The target is an EthD domain-containing protein from Herpotrichiellaceae.

Target sequence: MASSSASQSLLRGPAVLIIWGQVQTNSPRSERHMNEWWTNEHLPERLALPGFHRTRRYYHSSAVEDESRLEASREEGGARDESSHYLVTYEVSSLDALTSPEYMHALNNPTPGTQKYMRLMRDMQRSACRVLVSMSQQEFAGCKGGGVGGTLRHAVFQAPSTPEMRTKLKDWLRRDGWTFLQTTYPSLLAMHLLEHDEKASRSGSSTKSYDGVNFQNSNGASGADNNSTRWMLLFEFTEPLGAPFAYYHDECPDFDQGLVNHDVDVAEVQKQEYGLLVVMEE

Starting binder sequence: MPEIKISSIKGKVEVEITIKDASELEEILDEVVRAIEKYIKEHELLKEGSYFSVLIRIKGPKRTGTVAIPLSVDELEELRKRIERKLRFFKVR

Predicted complex (target, then binder):
Amino acid sequence: MASSSASQSLLRGPAVLIIWGQVQTNSPRSERHMNEWWTNEHLPERLALPGFHRTRRYYHSSAVEDESRLEASREEGGARDESSHYLVTYEVSSLDALTSPEYMHALNNPTPGTQKYMRLMRDMQRSACRVLVSMSQQEFAGCKGGGVGGTLRHAVFQAPSTPEMRTKLKDWLRRDGWTFLQTTYPSLLAMHLLEHDEKASRSGSSTKSYDGVNFQNSNGASGADNNSTRWMLLFEFTEPLGAPFAYYHDECPDFDQGLVNHDVDVAEVQKQEYGLLVVMEE
Amino acid sequence: MPEIKISSIKGKVEVEITIKDASELEEILDEVVRAIEKYIKEHELLKEGSYFSVLIRIKGPKRTGTVAIPLSVDELEELRKRIERKLRFFKVR
């Protein structure tokens, strides 16, 4: 049944822009204002652009166990640490939307809010990605919220940017990988395989919106010549971050072995889990 | 007119509330909590460690925003506070 891969993609397009990083502020009030700007001004500005269909904001902090308590802690002036991590996605109609004249104009004419708040982000990463595989549980295709999970696991790794690598990972994920995940994780809603597109990513990151922002090298290692690039797996789970079911999702040995068998260095995969803050769409 | 839908999928409860703006939710919070409590009781979902999501859709003129609020059955009395905190940072135009 699952081997037929009849599941439909729940993403709102074949390309995704992902931006993530750590935020450093001297006060919870300053971070609250950043979050208000981000959700109330910035996301709508991006959704107004051609080809931008849906956006999501995610959050993680090792100091607080769930997203509701994270928000309360920030508002009440509680202790702050430097573990606050944010991730935003934009689901777009194509990679061309991420290099369009309208988007480039917006990036090169940042609003006062963008100029003020982008500088609070440290260790920022940005990838315009092709969606190579997107699979979901059919039962959730009708869920409101657009089939969006409460917890996101973001797995980042390096792999060759070749047609052969794309084909073998896609075929294996559809044939076996998805089934291993479904068997291991009852709460799994969806899995997405993404490949960083260097041209689209560089075009955006070199604009005025990112003046003074240092992005990590997309190939992971300085001076690498092996034609590798950044790849990502996104796993969406139905439960909110901190739910007991999410904790037992750390390992899926059959899936990991499959990655090794398809030339992914599992020891180098970087993983982070995030809780959903907001979804906004046209 | 606000709309409340409660359903379960593979034992996971999803509560969806559709409103036009955040102020409408303040007016119906008691009804929302009662509806969730009734659903949980009727379906015997009072077991320890059960989780569910409250999804609040705010359908503005041009955009729909969705806020997810995770809850356990033991946290229903906190629902109002969590909704208010979440909506403070979320507006749809």

All structures and binding outcomes described here come from computation, not from experiment.

The first mutant, F90→R, is expected to be a much weaker binder than the starting design. Binder F90 sits in a loop and rests its ring against target T39, V278 and M280. With arginine there, the model finds no reliable placement for the binder. The likely reason is that this largely nonpolar patch offers little to compensate for burying a charge. The starting sequence remains the working design.

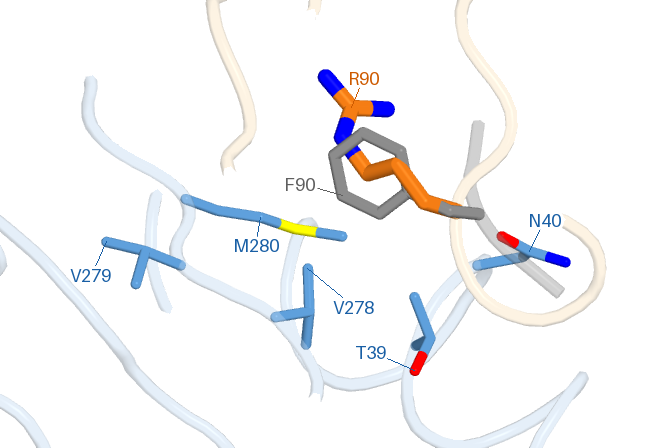
F90→R beside target T39, V278 and M280, with the old side chain in gray, the new one in orange and target residues in blue. Only one of the repeated predictions is pictured each time, with dashes for its possible hydrogen bonds; only those that persist from model to model count as bonds in the text.

With I9→H, in the binder's first strand, the modelled interface deteriorates sharply. The isoleucine lies against target E139 and F140, whereas the histidine mutant cannot be docked with confidence. A polar ring is probably a poor substitute for a branched hydrocarbon next to the target's phenylalanine, and I9 stays.

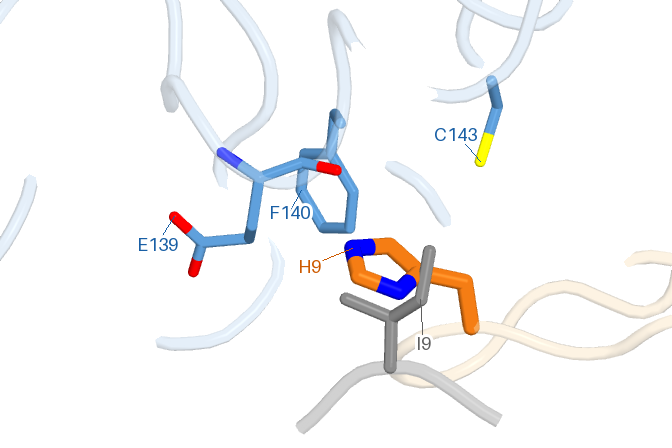
I9→H with target E139, F140 and C143.

T64→I, in the binder's fourth strand, is predicted to be beneficial. Both residues pair with target E281 through backbone hydrogen bonding, but isoleucine also packs against that residue. It keeps the β-branched shape that suits a strand and adds nonpolar surface, which may cover the glutamate's hydrocarbon stem. Elsewhere, binder S53 gains a hydrogen bond to the backbone of target T238, while binder K10 stops packing against target E139, and binder R63 against target M280 and E282. The change enters the working design.

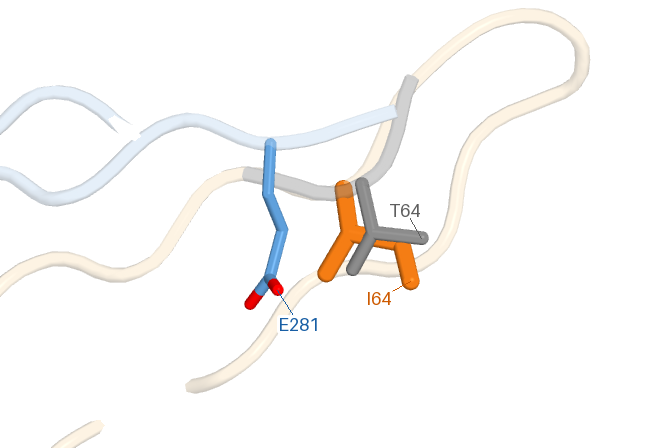
T64→I next to target E281.

S53→A, in the third strand, gives a poorer predicted binder. Removing the hydroxyl removes the hydrogen bond to the backbone of target T238, and the alanine makes no lasting contact of its own. Binder R63 settles back against target M280, but that apparently does not make up for the lost bond. The working design keeps its serine.

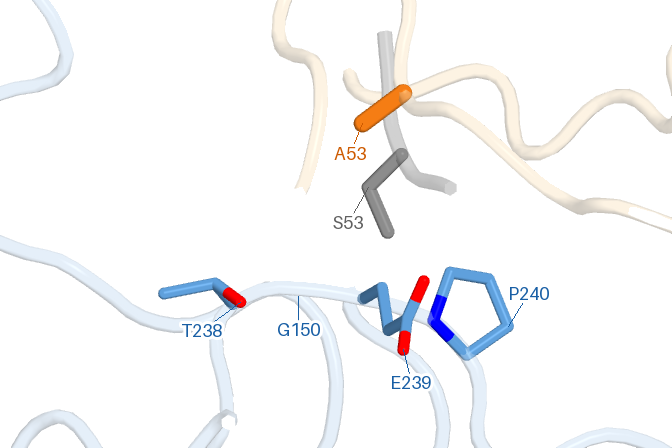
S53→A near target T238, E239 and P240.

The mutant I9→S + K10→G is far less likely to bind, by the model. In the working design, I9 touches target F140, and K10, in the following loop, forms a salt bridge with target E139 and a hydrogen bond from its backbone to target T238. The mutant has no dependable bound arrangement. Lost nonpolar surface, lost charge and a more flexible loop could all contribute, but their effects cannot be separated. Neither change is kept.

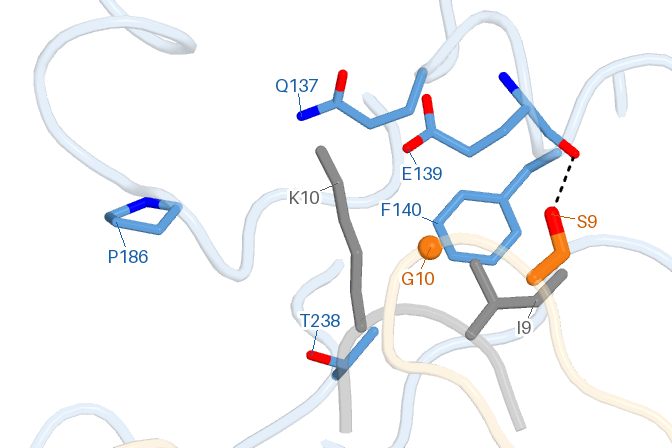
I9→S + K10→G with target E139, F140, P186 and T238.

The modelled interface improves with G11→R + V67→I. Binder G11, in the loop between the first two strands, only grazes target T238, while arginine reaches target E239, lies along it and forms a salt bridge. Position 67, in the binder's fourth strand, has marginal contact with target L277 as either valine or isoleucine. Binder I9 and K10 also pack against target E139 again, and K10 gains a hydrogen bond to the backbone of target P186. The new charge pair is a plausible explanation, although neither change is tested alone. Both are carried forward.

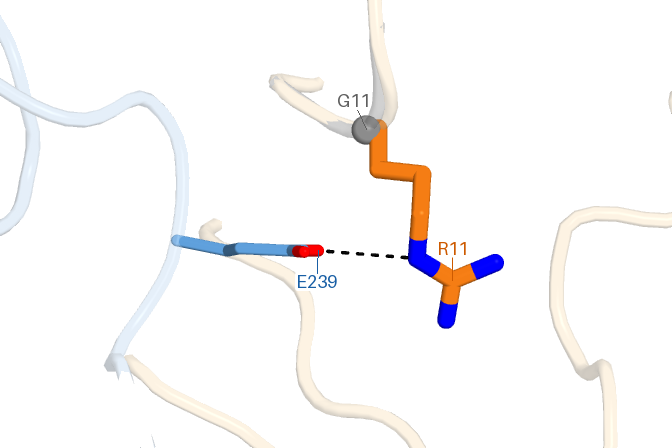
G11→R beside target E239.

F89→E, in the binder's second helix, is predicted to be deleterious. The phenylalanine spreads across target R32, N35, E36 and L70, and of these glutamate touches only E36. The hydrogen bond from this position's backbone to target N40 survives, while binder K10 loses its bond to target P186. The smaller side chain probably covers too little surface, and it also brings a negative charge up to an acidic residue. F89 is retained.

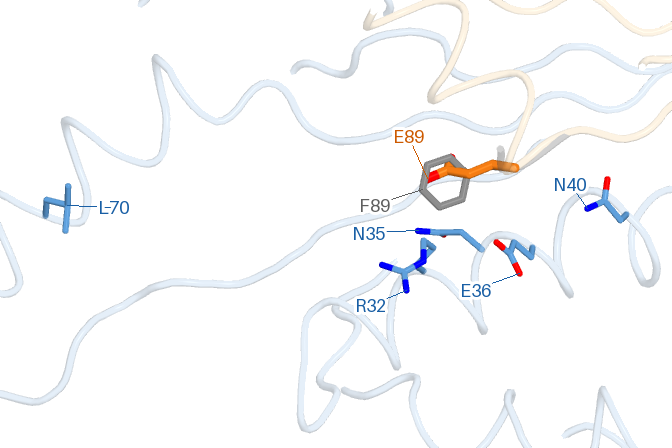
F89→E among target R32, N35, E36, N40 and L70.

Reversing a loop charge with R63→E yields a much poorer predicted binder. The arginine rests against target P44, M280 and E282, and once it is replaced the model cannot settle on a complex. Glutamate is shorter and would sit near target E281 and E282, so both lost packing and repulsion are reasonable suspects. The working design is unchanged.

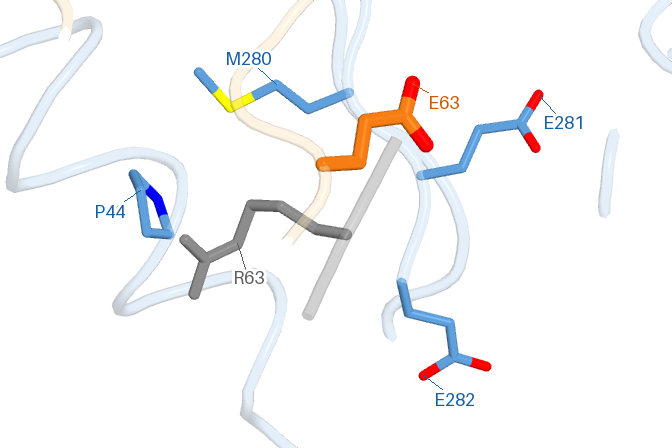
R63→E with target P44, M280, E281 and E282.

The mutant R57→T + F89→Y is expected to be a far weaker binder. Binder R57, in the third strand, touches target G145 and forms a salt bridge with target E281, whereas threonine merely brushes target K144 and G145. Tyrosine at binder position 89 keeps the contacts with target R32, N35, E36 and N40, exchanges L70 for E67 and adds a hydrogen bond to E71. Elsewhere, binder K12 and E14 gain contact with target F140 and C143 respectively, but binder K10 loses its bond to target P186 and binder I64 its packing against target E281. Since tyrosine preserves most of what phenylalanine does, the missing arginine looks the likelier cause, though the pair cannot establish that. Both changes are dropped.

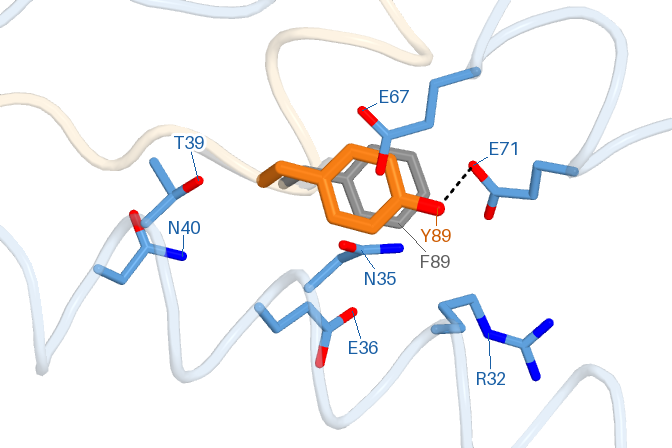
F89→Y among target R32, N35, E36, N40, E67 and E71.

Under A68→L + F90→H, the modelled interface deteriorates severely. Binder A68, in the fourth strand, fits against target L276 and pairs its backbone with target L277, while binder F90 covers target T39, V278 and M280. No trustworthy complex emerges for the mutant. Leucine may crowd the paired strands, and histidine, like arginine earlier, may be too polar for position 90. Either could be enough, and neither is adopted.

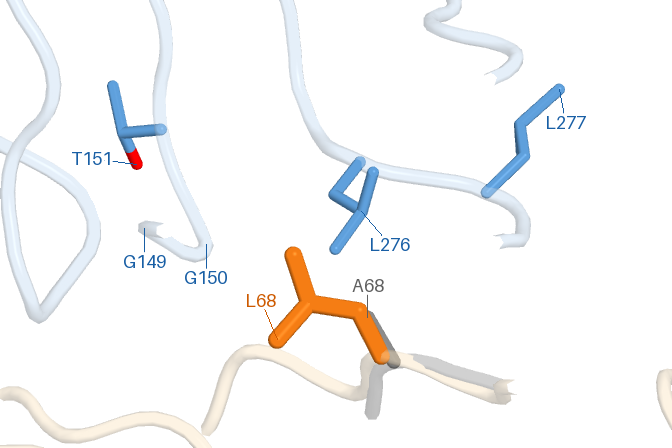
A68→L, overlaid on the working design's pose, with target G149, G150, T151, L276 and L277.

E14→R + K86→R is predicted to be strongly deleterious. Position 14, in the binder's second strand, only skims the target, near C143 and G145 as glutamate and near G146 as arginine. In the second helix, binder K86 forms a salt bridge with target D66, which arginine gives up for a hydrogen bond to the backbone of target L277. Binder K10, K12 and T66 also lose contacts with target P186, T238 and V279 respectively. These scattered losses suggest a shift in how the binder sits, which cannot be assigned to either change alone. The working design takes neither.

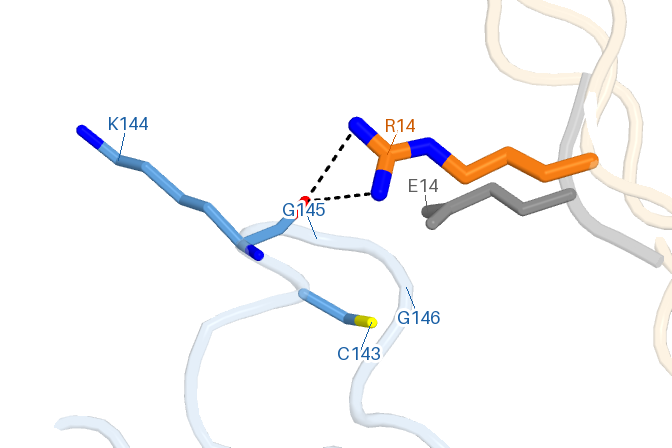
E14→R near target C143, K144, G145 and G146.

L55→I, in the third strand, makes the design much less likely to bind, by the model. The leucine has only glancing contact with target V148 and L276, yet the isoleucine mutant cannot be placed reliably. The contacts do not explain so large an effect, although branching closer to the backbone might disturb the binder's own packing. Leucine stays.

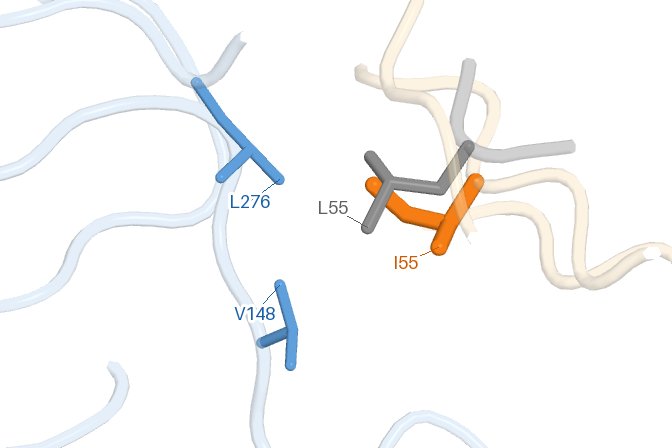
L55→I with target V148 and L276.

S23→K, in the first helix, gives a better predicted binder. Neither serine nor lysine makes sustained contact with the target, and the only difference at the interface is a lost hydrogen bond from the backbone of binder K10 to target T238. The contacts therefore leave the gain unexplained. The change joins the working design.

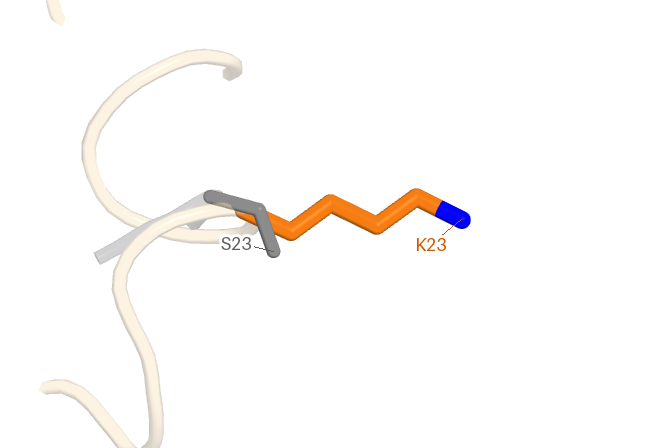
S23→K on the binder, with no target residue near enough to be drawn.

With K12→I, in the second strand, the design is expected to be a weaker binder. The lysine touches target T238 and donates a hydrogen bond to the backbone of target V148. Isoleucine keeps the T238 contact and adds target F140, but its side chain cannot form that bond. Salt bridges return between binder K10 and target E139 and between binder R63 and target E282, without rescuing the mutant. The lysine's polar tip appears to be worth more here than extra nonpolar contact, and K12 is kept.

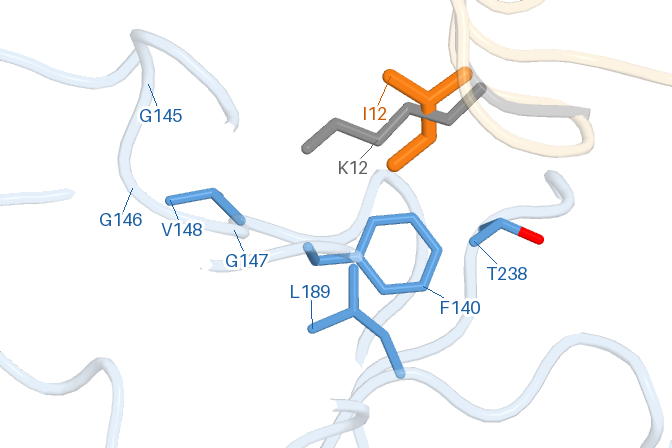
K12→I with target F140, V148, L189 and T238.

The best design overall carries G11→R + S23→K + T64→I + V67→I. It is a far better predicted binder than the starting design, and its interface is modelled with confidence.

Final binder sequence: MPEIKISSIKRKVEVEITIKDAKELEEILDEVVRAIEKYIKEHELLKEGSYFSVLIRIKGPKRIGTIAIPLSVDELEELRKRIERKLRFFKVR

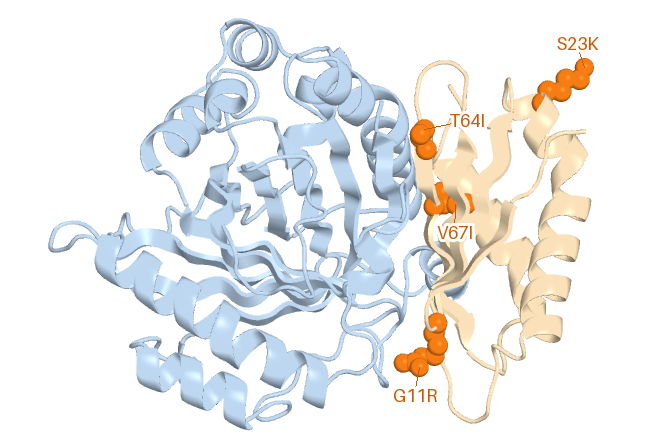
The whole final complex, with the target in pale blue, the binder in pale orange and side chains that differ from the start as orange spheres.

The predictions favor a binder whose fourth strand pairs with the target strand running from L276 to E281, with backbone hydrogen bonds from binder positions 64 and 66 and isoleucine in preference to threonine at 64. Around that strand they favor nonpolar side chains: binder F90 on target V278 and M280, binder F89 across target R32, N35 and E36, and binder I9 against target F140.

The favored polar residues have specific partners. Binder S53 and K12 offer hydrogen bonds to the target backbone at T238 and V148. Binder R11 and R57 pair with target E239 and E281, though each is tested only alongside another change, and binder R63 lies against target P44 and M280 near the target's acidic end. Binder K23 is favored for no evident interface reason, and the separate value of I67 is unknown.

The predictions argue against polar or charged replacements at binder positions 9 and 90, acidic residues at 63 and 89, and removing the hydrogen bond donors at 12 and 53. They also suggest keeping leucine at 55, where even its isomer fares badly, and, on the weaker evidence of paired changes, leaving binder K10, E14, A68 and K86 as they are.